# Shaping a nanobody against the ribonuclease P protein

The target is the protein component of bacterial ribonuclease P, the enzyme that trims precursor tRNAs. The binding site spans a helix and a neighboring strand, and the binder is a 120-residue nanobody. All structures and outcomes here are computed predictions, not laboratory measurements.

Target: MQKFKRLKSKKEIAFIFECGAGVSSFPIKLFFIENSDQKKSSVAFTVGKKNIAKAVDRNKIKRLMREAFRLGFSEKKVFFGRSLVFVFLGKEVVSFDLIKKGFLAIFEKLISNKN

Starting nanobody: QVQLQESGGGLVQAGGSLRLSCAASGRTVSIKDAAWFRQTPGKEREFVAAIIFRGNKTLYADSVKGRLTISRGNAKNTVSLQMNVLKPDDTAVYYCAAVFLEDGRKYLYWGQGTQVTVSS

Computed backbone of the complex, before any changes:
Amino acid sequence: MQKFKRLKSKKEIAFIFECGAGVSSFPIKLFFIENSDQKKSSVAFTVGKKNIAKAVDRNKIKRLMREAFRLGFSEKKVFFGRSLVFVFLGKEVVSFDLIKKGFLAIFEKLISNKN
Amino acid sequence: QVQLQESGGGLVQAGGSLRLSCAASGRTVSIKDAAWFRQTPGKEREFVAAIIFRGNKTLYADSVKGRLTISRGNAKNTVSLQMNVLKPDDTAVYYCAAVFLEDGRKYLYWGQGTQVTVSS
């Protein structure tokens, strides 16, 4: 079982934004980069103030994203060995179902993107 | 395959300076972006600084801003961290991380680390 370290540094998250690849399916965007050391898996869940003004709502969305990832995707091999930053793109609080659909679509894009 | 090697670590008195270097070897590759991290025993690895080549942009952890400077080395495959006004809290193993393009994909490679010890 792969454990994901939580990224907490805003500057480290910004580094992943700048150097990583992106894939999106509204309301979720993922920035990521592959670590050459497959033991290094990390994840962050972010919601911008420009998207959601109230802190309580941002925290609710972050919790929903964390839960969606934990329940349905944290064991998917396509995410292993990567530094991941999930970004909420919506302008309002949305349902857990919509968030789950976004994660599923991103997962499907990643597995269908042959290199 | 790419290998990163840090150098320049050592023991220094508080208020002193060190310059760390990170060199890439292996196939002919160019660093696209680079970062320094540090870690003390029993704690999680901490972001220190990064340089994004394409945008000429640097990023610094708040705890090191104004004291540490990341820069490109003279060669394409080197990155430096100038460390001034060092404090005992800066004691850690410092790791270089560098982004390379391989077969059209970006990968983040990590060095083995170099010890920096700052005595009071």
């Amino acid at each position: 079982m792969q454990k994901f370290k939580r990224l907490k540094s805003k500057k480290e998250i910004a580094f992943i934004f700048e150097c990583g690849a992106g894939v999106s399916s509204f309301p979720i965007k993922l920035f990521f980069i592959e670590n050459s050391d497959q033991k290094k898996s990390s994840v962050a869940f972010t919601v911008g103030k420009k998207n959601i003004a109230k802190a309580v709502d941002r925290n609710k969305i972050k919790r929903l994203m964390r839960e969606a990832f934990r329940l349905g995707f944290s064991e998917k091999k396509v995410f292993f060995g990567r530094s991941l930053v999930f970004v909420f793109l919506g302008k309002e609080v949305v349902s857990f179902d919509l968030i789950k659909k976004g994660f599923l679509a991103i997962f499907e894009k990643l597995i269908s993107n042959k290199n | 395959q790419v290998q990163l090697q840090e150098s320049g670590g050592g023991l220094v008195q508080a208020g002193g300076s060190l310059r760390l270097s990170c060199a890439a070897s292996g196939r002919t590759v160019s660093i696209k972006d680079a970062a320094w991290f540090r870690q003390t025993p029993g704690k999680e690895r901490e972001f220190v600084a990064a340089i994004i080549f394409r945008g000429n942009k640097t990023l610094y952890a708040d705890s090191v801003k104004g004291r540490l400077t990341i820069s490109r080395g003279n060669a394409k495959n080197t990155v430096s961290l100038q460390m001034n006004v060092l404090k005992p809290d800066d004691t850690a193993v410092y790791y270089c991380a560098a982004v390379f393009l391989e077969d059209g994909r970006k990968y983040l490679y990590w060095g083995q680390g170099t010890q920096v010890t700052v005595s009071s």

Numbering is sequential along each chain, not by an antibody scheme. The target's helix presents Lys11, Glu12, Ala14, Phe15, Glu18 and Cys19, while its strand runs from Phe32 to Asn35, followed by Ser36. Every swap is in the binder and is made on the current lead, the best design so far.

## CDR3 and the surface facing Phe15

The first mutant is Arg105Phe/Tyr107Phe/Tyr109Ile. Originally, Arg105 lies near target Arg82 and Asn115, Tyr107 hydrogen-bonds to target Glu34, and Tyr109 rests on target Ser36. The models suggest these swaps may render the binder far less potent than the starting design. Phe107 still meets Glu34 but cannot hydrogen-bond, Phe105 finds no steady partner, and Ile109 only grazes Ser36. No single swap can be blamed.

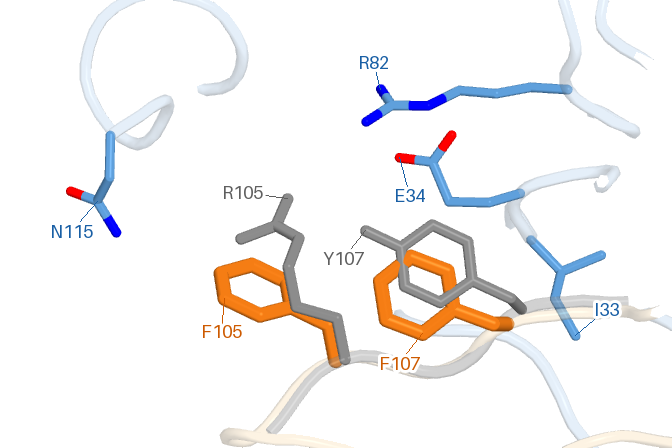
Arg105Phe/Tyr107Phe near target Ile33, Glu34, Arg82 and Asn115, with old side chains gray, new ones orange and target residues blue. These views use one predicted model apiece and draw its polar contacts as dashes; some don't hold up in repeat predictions, and the text doesn't count them.

Ala35Gly removes a CDR1 methyl group that touches target Phe15. Computationally, this mutant binds unfavorably compared with the lead. Gly35 hardly reaches the ring, and binder Ile52 and Leu59 lose it too, suggesting that the methyl helps seat Phe15.

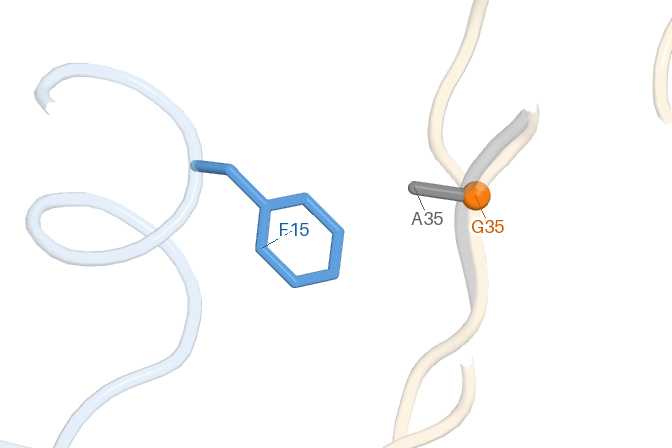
Ala35Gly beside target Phe15, with the old binder laid onto the new pose.

In Ala50Tyr/Val99Tyr/Arg105Lys, the outgoing Ala50 touches target Phe15, Val99 touches target Cys19 and Ile33, and Arg105 sits near target Arg82. Following these swaps, the binder is predicted to bind much more weakly. No reliable complex emerges, perhaps because the tyrosines crowd space that suits small residues.

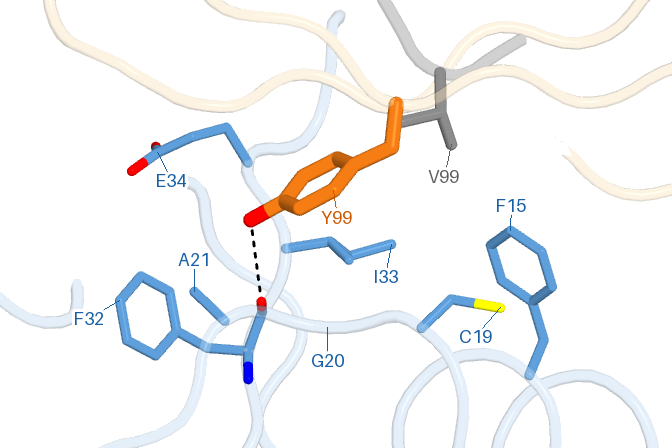
Val99Tyr among target Phe15, Cys19, Ile33 and their neighbors.

## Along the target's strand

Leu108Asp replaces a CDR3 residue whose side chain meets target Phe15 and Ile33 and whose backbone pairs with target Glu34 and Ser36. The modelled complex seems far more loosely bound, with no trustworthy arrangement. Burying a carboxylate against this hydrophobic patch is probably too costly.

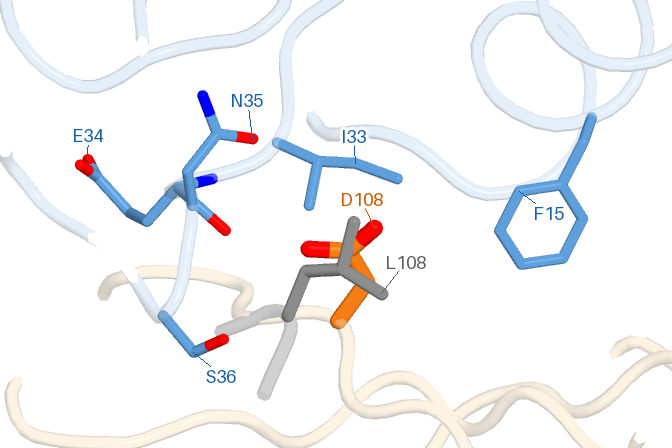
Leu108Asp beside target Phe15 and Ile33 through Ser36.

Tyr107Asn replaces the side chain that covers and hydrogen-bonds to target Glu34. Taken on its own, it appears to disfavor predicted binding. Asn107 only brushes target Ile33 and Glu34, likely offering too little nonpolar surface.

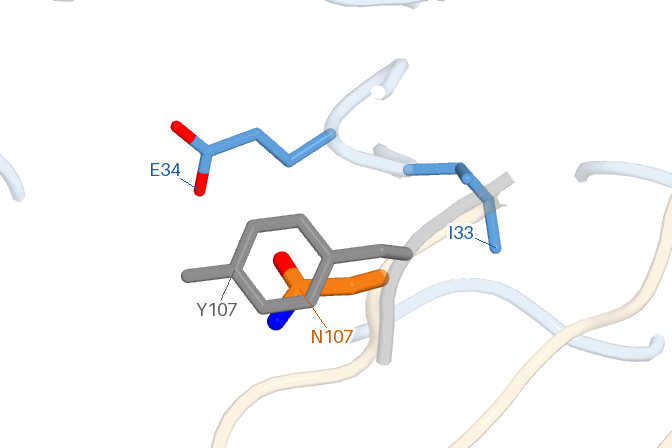
Tyr107Asn near target Ile33 and Glu34.

Tyr107Gln puts a longer amide in place of the same Glu34 partner. The computed outcome is a loss of binding. Gln107 makes no lasting contact, and binder Leu108 loses its hydrogen bonds to target Ser36. Hydrogen-bonding capacity alone seems insufficient here.

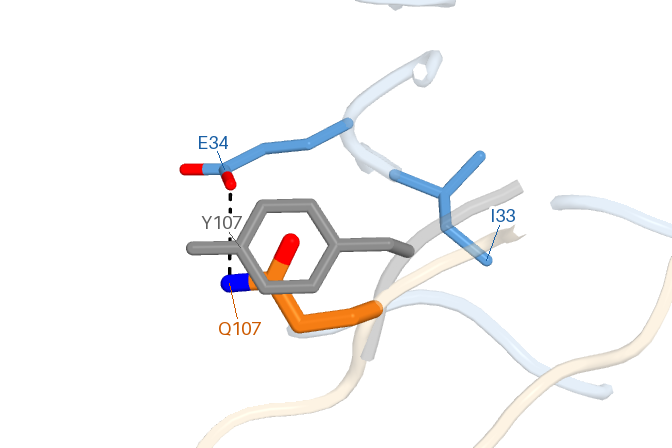
Tyr107Gln near target Ile33 and Glu34.

Val99Trp/Lys106Tyr/Tyr109Ser alters residues touching target Cys19 and Ile33 (Val99), Ile33 (Lys106) and Ser36 (Tyr109). By prediction, it may leave the binder far less potent. The binder cannot be placed with confidence. Bulk at 99 is again a suspect, though never tested alone.

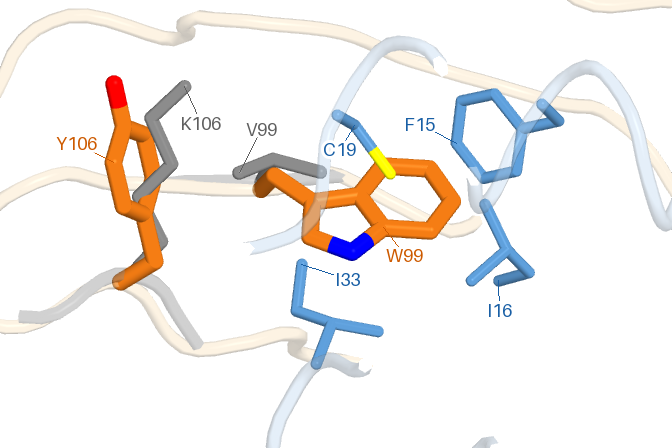
Lys106Tyr/Val99Trp near target Phe15, Ile16, Cys19 and Ile33, with the mutant laid onto the earlier pose.

## Across the helix and strand

Leu59Val/Val99Gly/Tyr107Arg changes Leu59, which lies against target Ala14 and Phe15, together with Val99 at target Cys19 and Ile33 and Tyr107 at target Glu34. Computationally, it binds very unfavorably compared with the lead. The binder shifts position, Val59 just skims target Lys11, and neither Gly99 nor Arg107 holds a contact. Lost hydrophobic packing is a plausible cause.

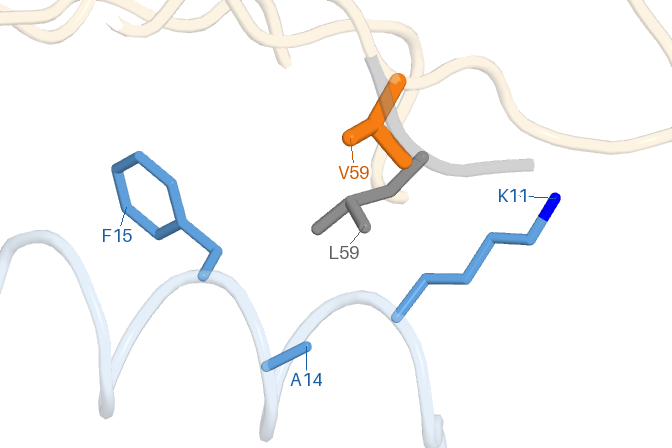
Leu59Val beside target Lys11, Ala14 and Phe15.

Ala35Lys returns to the alanine against target Phe15. Following this swap, predicted binding is much weaker, and no dependable complex forms. A long, charged chain probably cannot fit there. Taken with the glycine result, this suggests a space sized for a methyl group.

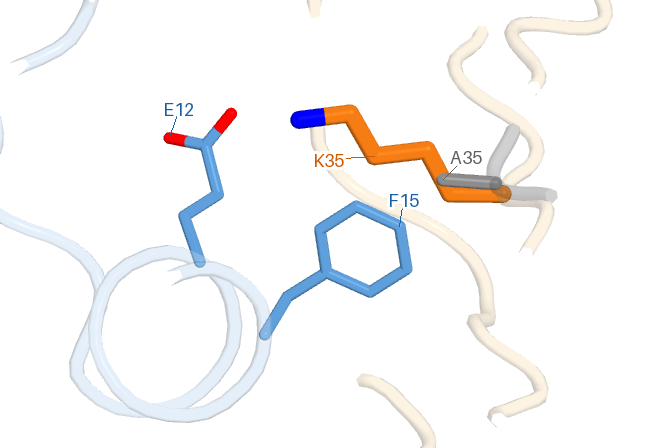
Ala35Lys near target Glu12 and Phe15.

Ile52Thr changes a CDR2 residue lying against target Phe15 and Glu18. The modelled complex seems about as tightly bound as before, and the swap is not kept. Thr52 retains both partners and also reaches target Cys19, so a similar branched shape apparently suffices.

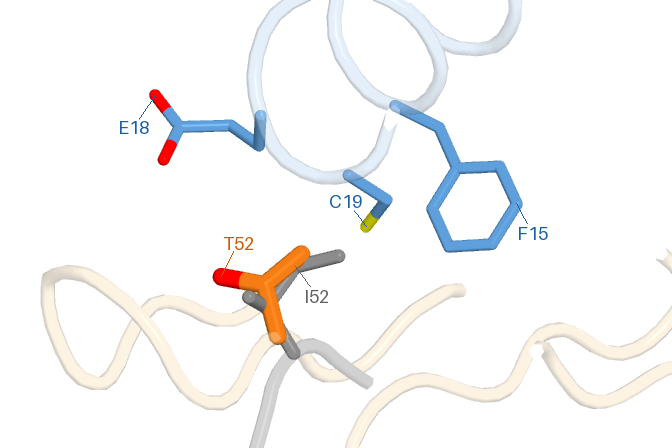
Ile52Thr beside target Phe15, Glu18 and Cys19.

In Arg54Thr/Leu108Tyr/Tyr109Phe, the original Arg54 has no steady partner, Leu108 meets target Phe15 and Ile33 while pairing with the strand, and Tyr109 touches target Ser36. Together, the swaps appear to strongly disfavor computed binding. Tyr108 keeps Ile33 but loses Phe15 and the backbone pairing, while Thr54 and Phe109 hold nothing. The ring at 108 may be too large to let the backbones align.

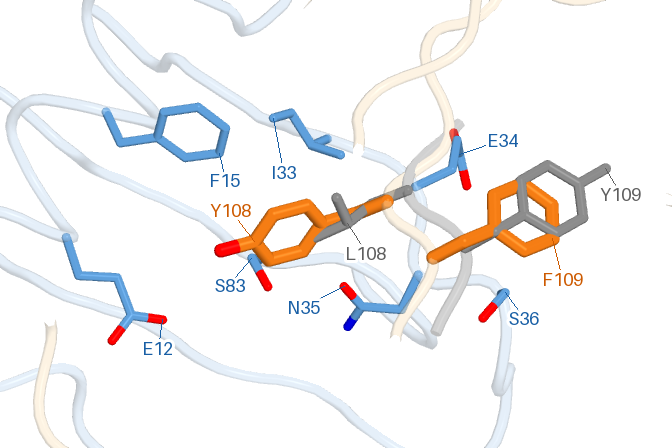
Leu108Tyr/Tyr109Phe near target Phe15 and Ile33 through Ser36.

Ala50Asn/Lys57Gln/Leu59Phe reworks CDR2, where Ala50 touches target Phe15, Lys57 forms a salt bridge with target Glu18, and Leu59 covers target Ala14 and Phe15. The predicted outcome is a large loss of binding. Asn50 stays against Phe15, but the salt bridge disappears and Phe59 merely grazes Glu18. Lost charge pairing and poorer packing could both contribute.

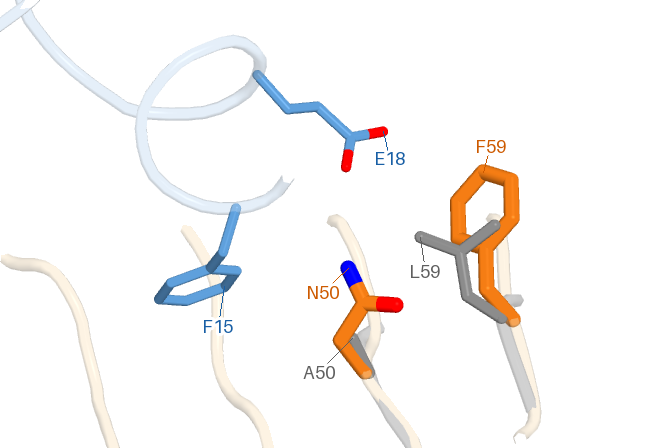
Leu59Phe/Ala50Asn near target Phe15 and Glu18, with the old binder laid onto the new pose.

## CDR3 and its neighbors

Tyr107Ile replaces the tyrosine bonded to target Glu34 with an aliphatic residue. The models suggest it may render the binder more potent, and it becomes the current lead. Ile107 lies against both Glu34 and target Ser36, with no side-chain hydrogen bond. Since the amides fare worse than either tyrosine or isoleucine, nonpolar contact seems to matter most, and isoleucine's branched shape may also suit an extended backbone.

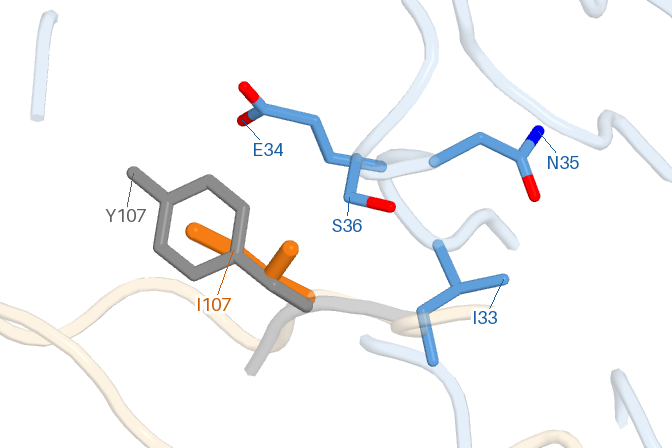
Tyr107Ile beside target Ile33 through Ser36.

Arg54Gly/Lys106Gly/Ile107Glu is made on this lead. Here Arg54 remains unpartnered, Ile107 touches target Glu34 and Ser36, and Lys106 meets target Gly20 and Ile33 while hydrogen-bonding to the backbone at target Cys19 and Glu34. Computationally, the mutant binds far less favorably, without a credible placement. Glu107 may repel Glu34, and glycine removes the side chain that reaches Cys19.

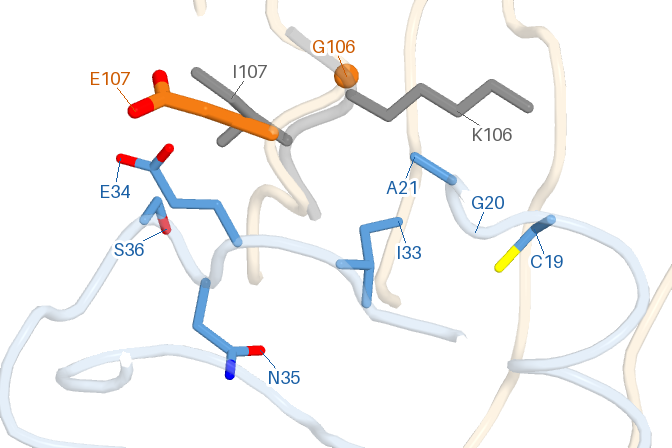
Lys106Gly/Ile107Glu near target Cys19 through Ala21 and Ile33 through Ser36, with the mutant laid onto the earlier pose.

Ile52Pro/Ile107Tyr/Leu108Ile changes residues touching target Phe15 and Glu18 (Ile52), Glu34 and Ser36 (Ile107), and Phe15 and Ile33 (Leu108). Following these swaps, the binder is expected to bind more weakly. Ile108 preserves the backbone pairing and adds target Asn35. However, Pro52 leaves Phe15, Tyr107 leaves Ser36, and binder Lys57 loses its salt bridge. Undoing Tyr107Ile probably explains part of the decline.

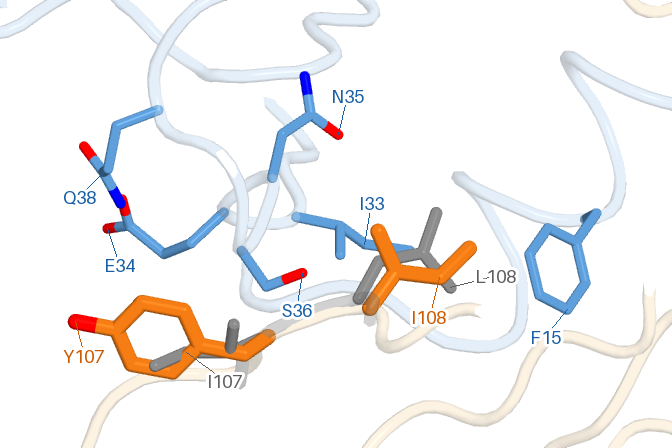
Leu108Ile/Ile107Tyr near target Phe15, Ile33 through Ser36, and Gln38.

In Asp33Gly/Lys106Arg/Leu108Ile, the outgoing Asp33 touches target Cys19, Lys106 bonds to that residue's backbone, and Leu108 meets target Phe15 and Ile33. The modelled complex seems more tightly bound, and this mutant becomes the current lead. Arg106 keeps the hydrogen bonds and lies over target Gly20 and Ala21. Ile108 meets Ile33 and Asn35 with the backbone pairing intact, while Gly33 makes only faint contact. A closer fit along the strand may explain the gain, but the credit cannot be divided among the swaps.

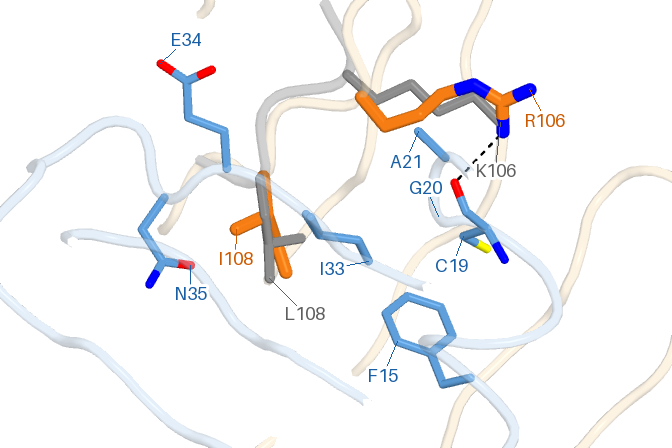
Lys106Arg/Leu108Ile near target Phe15, Cys19 through Ala21, and Ile33 through Asn35.

## The helix face

Leu59Ile alters a residue that now touches target Lys11, Ala14 and Phe15. Taken on its own, it appears neutral for predicted binding and is not kept. Ile59 retains Lys11 and Ala14 but loses Phe15, which other binder residues may cover adequately.

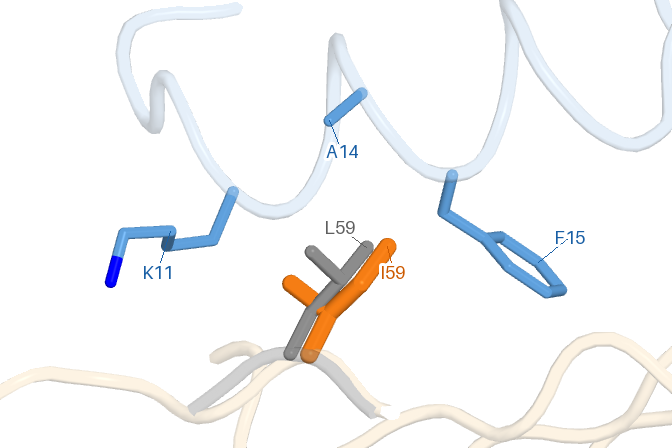
Leu59Ile beside target Lys11, Ala14 and Phe15.

## What the target asks of a binder

The best design carries Asp33Gly/Lys106Arg/Tyr107Ile/Leu108Ile. It is predicted to bind far better than the start, with a confidently modelled interface.

Final nanobody: QVQLQESGGGLVQAGGSLRLSCAASGRTVSIKGAAWFRQTPGKEREFVAAIIFRGNKTLYADSVKGRLTISRGNAKNTVSLQMNVLKPDDTAVYYCAAVFLEDGRRIIYWGQGTQVTVSS

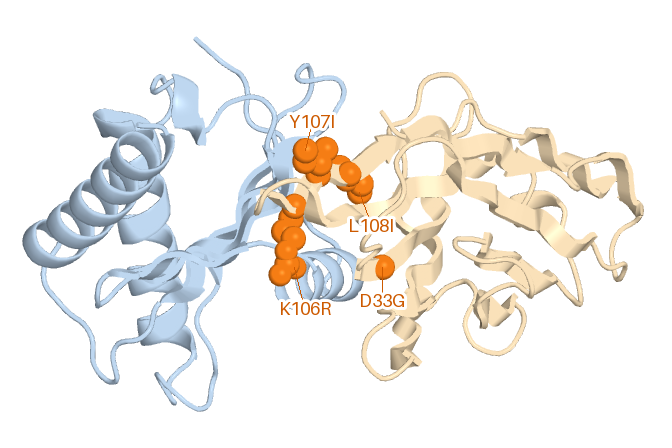
The final complex, with the target pale blue, the binder pale orange and changed side chains as orange spheres.

Around target Phe15, the predictions favor compact nonpolar residues: alanine at binder position 35 and leucine or isoleucine at 59. Ala50 and Val99 also seem worth keeping, although they are only changed in combination. Position 52 accepts isoleucine or threonine. At the rim, the final model has salt bridges from binder Glu44, Lys57 and Arg105 to target Lys5, Glu18 and Glu34, respectively.

Along the strand, the predictions favor CDR3 backbone pairing with target Glu34 and Ser36, supported by a long basic residue at 106, isoleucine at 107, and isoleucine or leucine at 108. They disfavor glycine or lysine at 35, amides at 107 and aspartate at 108. Less certainly, they also argue against aromatic rings at 50, 99 and 108, where the target seems to leave little room.